Antibody variants against a RelE/ParE family toxin

The starting design is an antibody Fv that sits against a largely helical face of a type II toxin-antitoxin system RelE/ParE family toxin from Sphingomonadales. All structures and binding outcomes described here are predicted by computation, and none has been measured in a laboratory.

Target sequence: MASVIWRQEALDELDAIIVYIKGFDPSAAVKTGGRLIALGQSLVDFPRRGRPMGDGLRELTSVPPYIIRYHVVDEAVHILSVRHGARLLD

Starting design: VH: QVQLVQSGAEVKKPGASVKVSCKASGYTFTSYYINWMRQAPGQGLEWMGWINPERGYTKYADKFQGRVTFTLDTSISTAYMELSRLRSDDTAVYYCARNNHVINNALDYWGQGTLVTVSS VL: DVVMTQSPLSLPVTLGQPASISCRSSQSLKFPLFEGYLHWYLQKPGQSPQLLIYKVSNRASGVPDRFSGSGSGTDFTLKISRVEAEDVGVYYCMQRLYSPRTFGQGTKLEIK

This is the structural model for those sequences.
Amino acid sequence: MASVIWRQEALDELDAIIVYIKGFDPSAAVKTGGRLIALGQSLVDFPRRGRPMGDGLRELTSVPPYIIRYHVVDEAVHILSVRHGARLLD
Amino acid sequence: QVQLVQSGAEVKKPGASVKVSCKASGYTFTSYYINWMRQAPGQGLEWMGWINPERGYTKYADKFQGRVTFTLDTSISTAYMELSRLRSDDTAVYYCARNNHVINNALDYWGQGTLVTVSS
Amino acid sequence: DVVMTQSPLSLPVTLGQPASISCRSSQSLKFPLFEGYLHWYLQKPGQSPQLLIYKVSNRASGVPDRFSGSGSGTDFTLKISRVEAEDVGVYYCMQRLYSPRTFGQGTKLEIK
């Protein structure tokens, strides 16, 4: 089993997503935030389940439109970003 | 042993800027974010933001957005905080601290603090 | 902003007696599978803050076992089983989950 570590940038991006959705639908904000956290934490059991993106990066895409990018270092999963898929190419 | 050593106390006039340095030693500088906090006299602690020394990315608390800039010189393992358009209520001790992402972003080592006094 | 409310703000204690500090957050610091973003710091007189307890209940290196932390959700507690003279200072809880990151107001522990 791997440890899952959320970098500060990823936590801030998750918070920004939740705040954005809350402006339209507070209950959807809670649901989406919860799904993104659960998705990232699922890597405890299967750290390499995400789609490879090159340079050691992997992606989780099952909470559209948001994409979690992470990498695995020294038996730990590092959640690097949580972004809207249309903005990830930046 | 991990150590963060900050620059000395500063006295500034309103409207000026101040730049505080934070020199790190005893660990790989680019592996840990640096966070900045301040503490006004007799008051509690306030978080100002972070800088990622690996990539240079920053996050500023909304309160300081537009007035604060975090920078680095990785060749000397040093982080900088610059606060502009100083007001008297910016008088505080400013701290840098290392973020340890392995333990849920606890701030595990702090600098000694830098007193910035803003007075007319 | 998530407000962290500490109680009491002033805590005079007789040497050797227990002490307890409460920290309450205005939003839950808990989601399913996701917790432990509450930490405690001690600022001794004339010093910078130092990490005391991380992830709610884990003692930092060199912290005596008379210190313990507990709680989840919105309610967290720091306990000192037997207060010693070196424990004097201001104790802060800090949440590291929501932006901006926020501290409690501080609890000043003094020997009476």

Antibody residues are marked HC for the heavy chain or LC for the light chain and are numbered sequentially along each, without an antibody numbering scheme. Target residues carry no chain label.

In the starting pose, HC Y33, HC W50, HC N99 and HC N105 gather around target Q8, which forms hydrogen bonds with HC N99 and LC R96. Nearby, D12 makes a hydrogen bond with HC W50 and a salt bridge with LC R101. HC Y57 rests against E9, and HC H101 against I5 and R7. The first light-chain loop, CDR-L1, covers a more hydrophobic patch: LC F31 meets I37, LC L33 meets Q41, LC F34 spans W6, L11 and I37, and LC Y37 lies on L11. Each mutant is compared with the parent, meaning the best design up to that point.

LC R96K, in CDR-L3, is more likely to bind than the starting design, by the model. Lysine keeps the positive charge and the hydrogen bond to Q8, while HC Y33 gains a hydrogen bond to E9. The smaller side chain may let its neighbours settle differently, though its own contact does not explain the gain. This mutant becomes the parent.

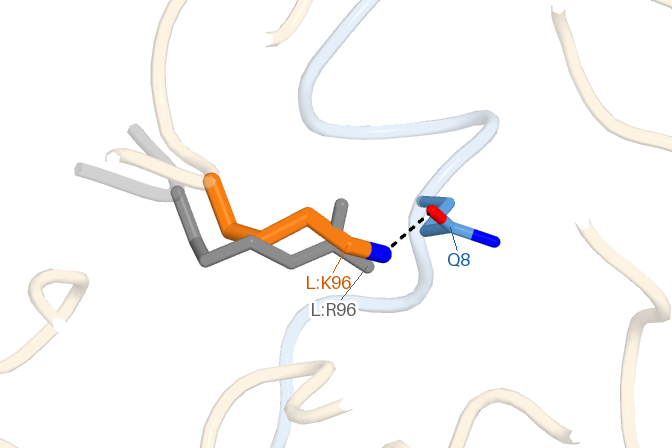
LC R96K beside target Q8, with the old side chain in gray, the new one in orange and the target's residues in blue. These views use one predicted model apiece and draw its polar contacts as dashes; only those that persist from model to model count as bonds in the text.

HC N105D, in CDR-H3, makes predicted binding far less likely. The parent's asparagine lies against Q8 and hydrogen-bonds to the backbone of W6, whereas the mutant cannot be placed reliably on the target. Aspartate is similar in shape but charged and without a side-chain donor, and either difference could be costly here.

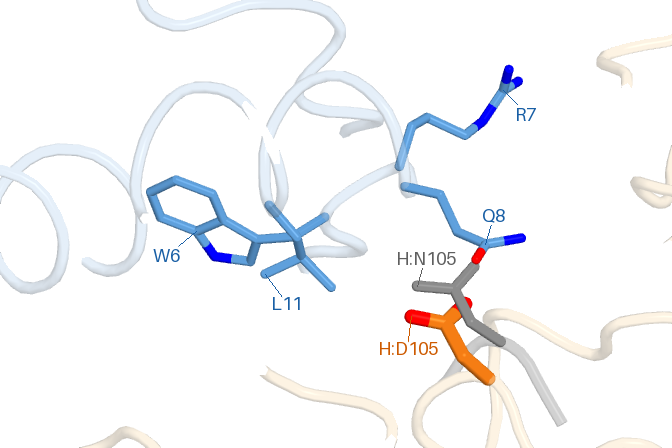
HC N105D with target W6, R7, Q8 and L11.

With LC R101H, in CDR-L3, the model finds binding more likely. Arginine's salt bridge to D12 gives way to hydrogen bonds from histidine to both Q8 and D12. Around it, HC Y33 shifts its bond to the backbone of E9, HC N105 shifts its bond from W6 to Q8, LC F31 reaches I18, and HC K59 loses contact with D12. Linking Q8 and D12, a helical turn apart, appears to be worth more than the charge pair. The mutation is carried forward.

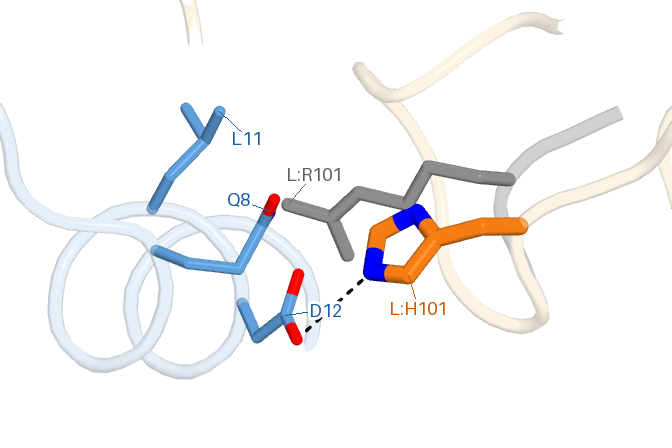
LC R101H with target Q8, L11 and D12.

The LC K96E mutant is far less likely to bind, according to the model. Lysine holds Q8 through side-chain and backbone hydrogen bonds, and with glutamate no dependable pose emerges. A negative charge is plausibly unwelcome so near the acidic E9 and D12.

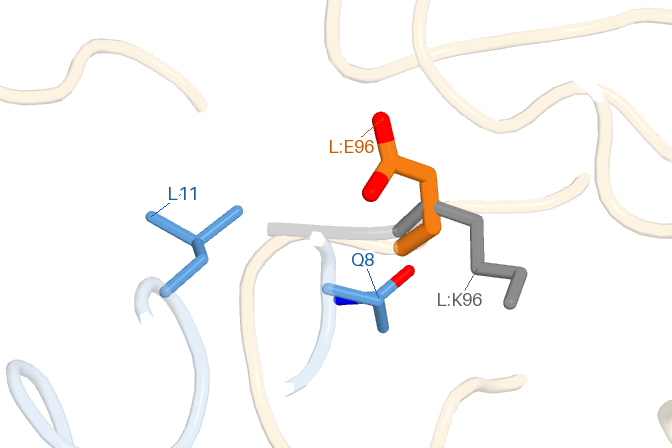
LC K96E laid onto the parent's pose, with target Q8 and L11.

LC K96R, which restores the original residue, leaves the modelled likelihood of binding about the same. Arginine still hydrogen-bonds to Q8, although the backbone bond at this position is lost, as is the bond from HC Y33 to the E9 backbone. Lysine's earlier advantage thus seems to depend on its surroundings, which now include LC H101. The parent keeps lysine.

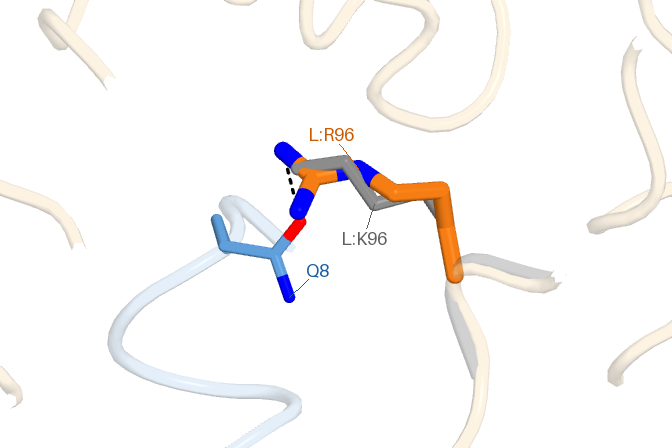
LC K96R beside target Q8.

LC H101N lowers the predicted likelihood of binding. Where histidine bonds to Q8 and D12, asparagine only grazes Q8, and HC Y33 loses its bond to the E9 backbone. Asparagine is polar too, but is probably too short to link the two target residues.

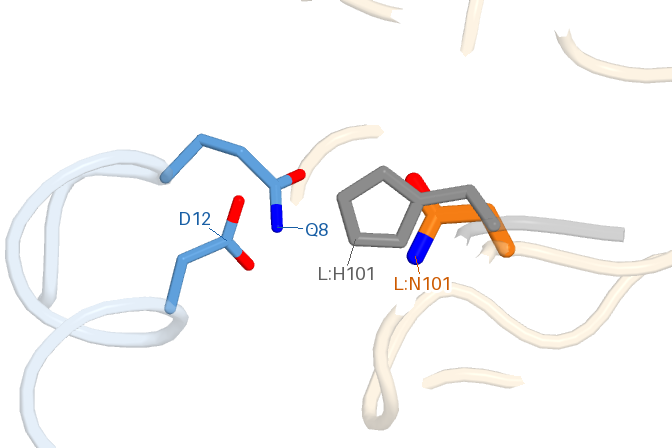
LC H101N with target Q8 and D12.

LC H101K is also less likely to bind than the parent, by the model. Lysine forms a salt bridge with D12, as arginine does in the starting design, but makes no bond to Q8. The backbone bonds between HC Y33 and E9 and between LC K96 and Q8 disappear as well. Taken together, the variants suggest that this position rewards engaging Q8 and D12 at once, and histidine stays.

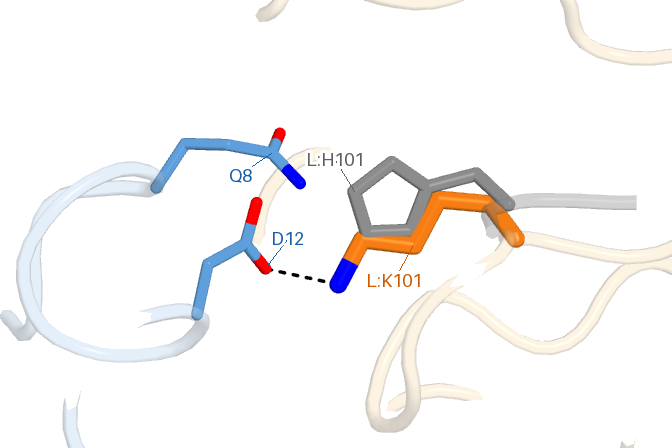
LC H101K with target Q8 and D12.

For LC K96Q, the model judges binding less likely. Glutamine scarcely reaches Q8, to which lysine is hydrogen-bonded. HC Y33 gains a bond to E9 and HC N99 one to Q8, but HC N105 loses its bond to Q8 and LC L97 comes away from L11. With lysine and arginine comparable, glutamine behind and glutamate far behind, the position appears to prefer a positive charge.

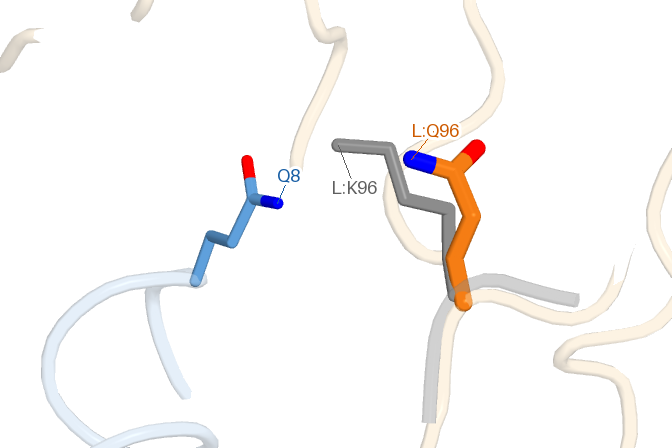
LC K96Q beside target Q8.

HC N52P, in CDR-H2, is predicted to be far less likely to bind. The parent's asparagine hydrogen-bonds to E9, and the mutant has no trustworthy pose to compare with it. Proline cannot donate that bond and also restricts the backbone, so it may distort the loop next to HC W50.

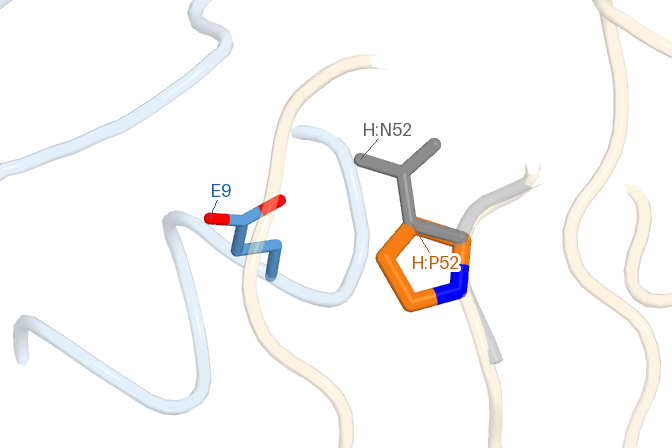
HC N52P laid onto the parent's pose, with target E9.

Binding becomes less likely in the model with HC Y33F, in CDR-H1. Phenylalanine lies against Q8 and E9 just as tyrosine does, but the hydrogen bond to the E9 backbone is gone. Since the packing survives, the missing hydroxyl is the probable cause.

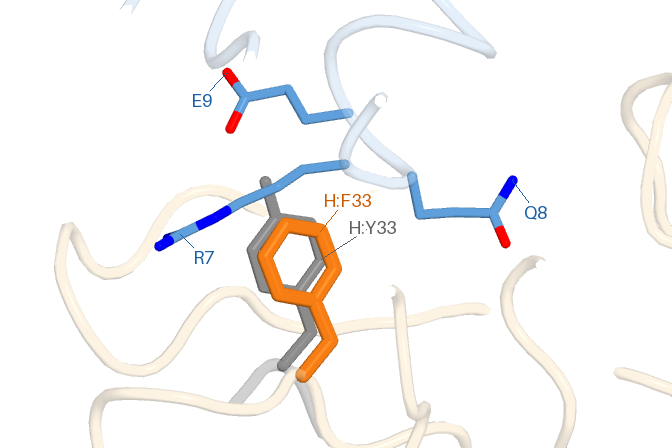
HC Y33F with target R7, Q8 and E9.

HC Y57R, in CDR-H2, raises the computed likelihood of binding. In the current parent, tyrosine rests against R83. Arginine instead lies along E9 and forms a salt bridge with it. This puts a positive charge close to that of R83, but attraction to the acidic side of the helix seems to outweigh the repulsion. The mutant is the new parent.

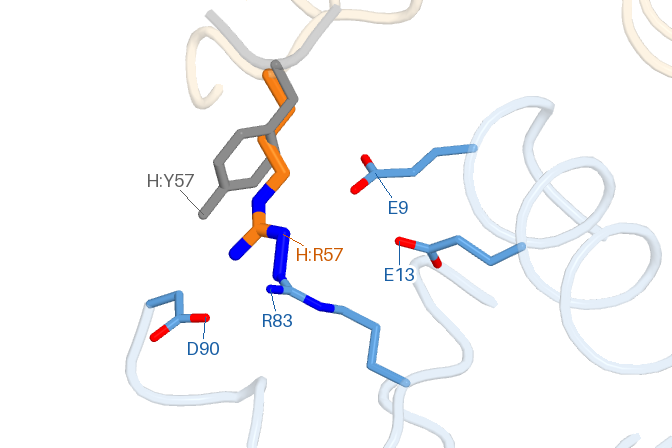
HC Y57R with target E9, E13, R83 and D90.

LC F34L, in CDR-L1, gives a design that the model considers more likely to bind. Phenylalanine touches W6, L11, L14 and I37, of which leucine keeps only W6 and I37. Meanwhile LC L33 moves from I37 to A38, and HC N105 regains its hydrogen bond to the W6 backbone. A smaller hydrophobic residue may allow the neighbouring loops to seat better, even though it covers less of the target itself. The mutation is retained.

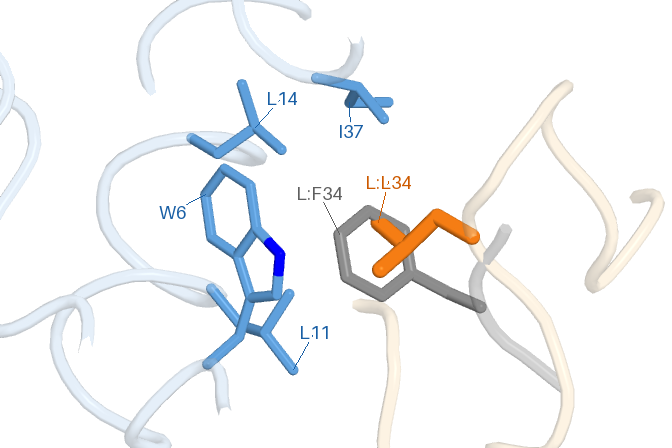
LC F34L with target W6, L11, L14 and I37.

LC Y98F, in CDR-L3, is about as likely to bind as the parent, by the model. Either ring only brushes D15, and a hydrogen bond gained between HC N52 and E9 brings no evident benefit. Unlike the hydroxyl of HC Y33, this one seems dispensable. The parent is unchanged.

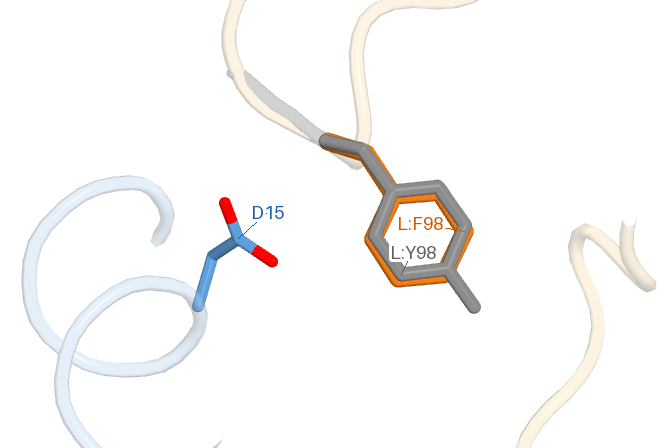
LC Y98F beside target D15.

The model makes HC N105S far less likely to bind. Serine hydrogen-bonds to Q8 but gives up asparagine's bond to the W6 backbone. HC H101 also leaves I5 and LC K96 loses a bond to Q8, while HC W50 gains contact with D12 and LC L33 with I37. Serine may be too short to hold CDR-H3 against the target strand that carries I5 and W6.

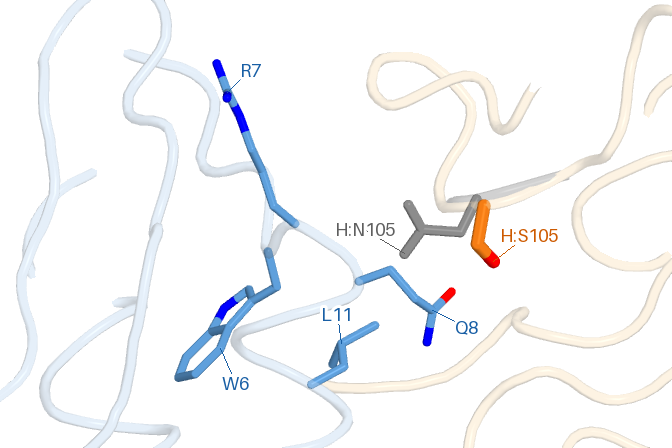
HC N105S with target W6, R7, Q8 and L11.

HC N105M likewise leaves predicted binding far less likely. Methionine spreads across R7, Q8 and L11 but cannot replace the bond to W6, and the backbone bonds between HC Y33 and E9 and between LC K96 and Q8 are lost. Charged, smaller and more hydrophobic replacements all fall well short, which suggests a site suited to a compact, neutral amide.

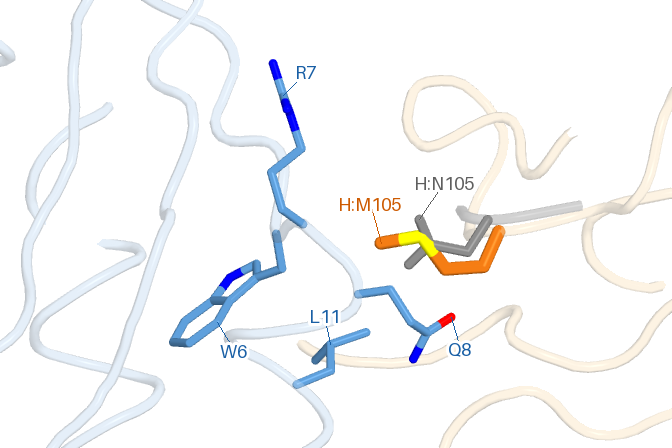
HC N105M with target W6, R7, Q8 and L11.

The best design overall is HC Y57R + LC F34L + LC R96K + LC R101H. By the model, it is far more likely to bind than the starting design, and its interface is predicted with confidence.

Final design: VH: QVQLVQSGAEVKKPGASVKVSCKASGYTFTSYYINWMRQAPGQGLEWMGWINPERGRTKYADKFQGRVTFTLDTSISTAYMELSRLRSDDTAVYYCARNNHVINNALDYWGQGTLVTVSS VL: DVVMTQSPLSLPVTLGQPASISCRSSQSLKFPLLEGYLHWYLQKPGQSPQLLIYKVSNRASGVPDRFSGSGSGTDFTLKISRVEAEDVGVYYCMQKLYSPHTFGQGTKLEIK

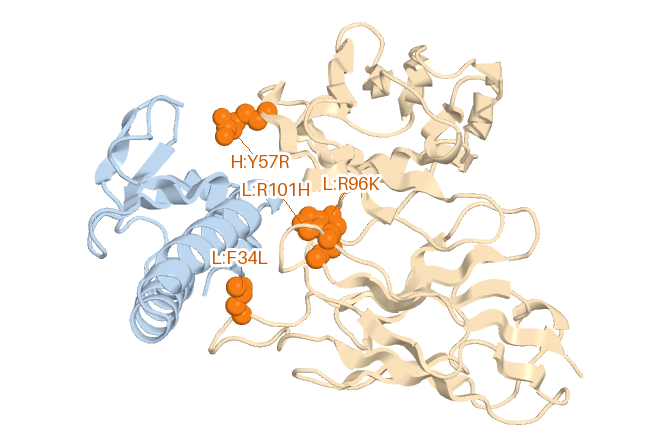
The whole final complex, with the target in pale blue, the antibody in pale orange and the side chains that differ from the start as orange spheres.

Against this target, the predictions favor a binder that surrounds Q8 and its neighbours with well-fitted hydrogen-bonding groups. These are asparagine at HC 105 for the W6 backbone, tyrosine at HC 33 for the E9 backbone, histidine at LC 101 to link Q8 with D12, and lysine or arginine at LC 96 for Q8 itself. The acidic side of the helix suits arginine at HC 57, which pairs with both E9 and E13 in the final design. HC W50 bonds to D12, LC S99 makes a backbone bond with D15, and HC H101 covers I5 and R7, though alternatives at these positions are untested. The hydrophobic patch around W6, L11, I18 and I37 is met by aromatic and aliphatic side chains from CDR-L1, with leucine preferred to phenylalanine at LC 34.

The predictions disfavor acidic residues at LC 96 or HC 105, proline at HC 52, removal of the HC Y33 hydroxyl, and replacements that trade the hydrogen bonds around Q8 for broader packing or a lone salt bridge.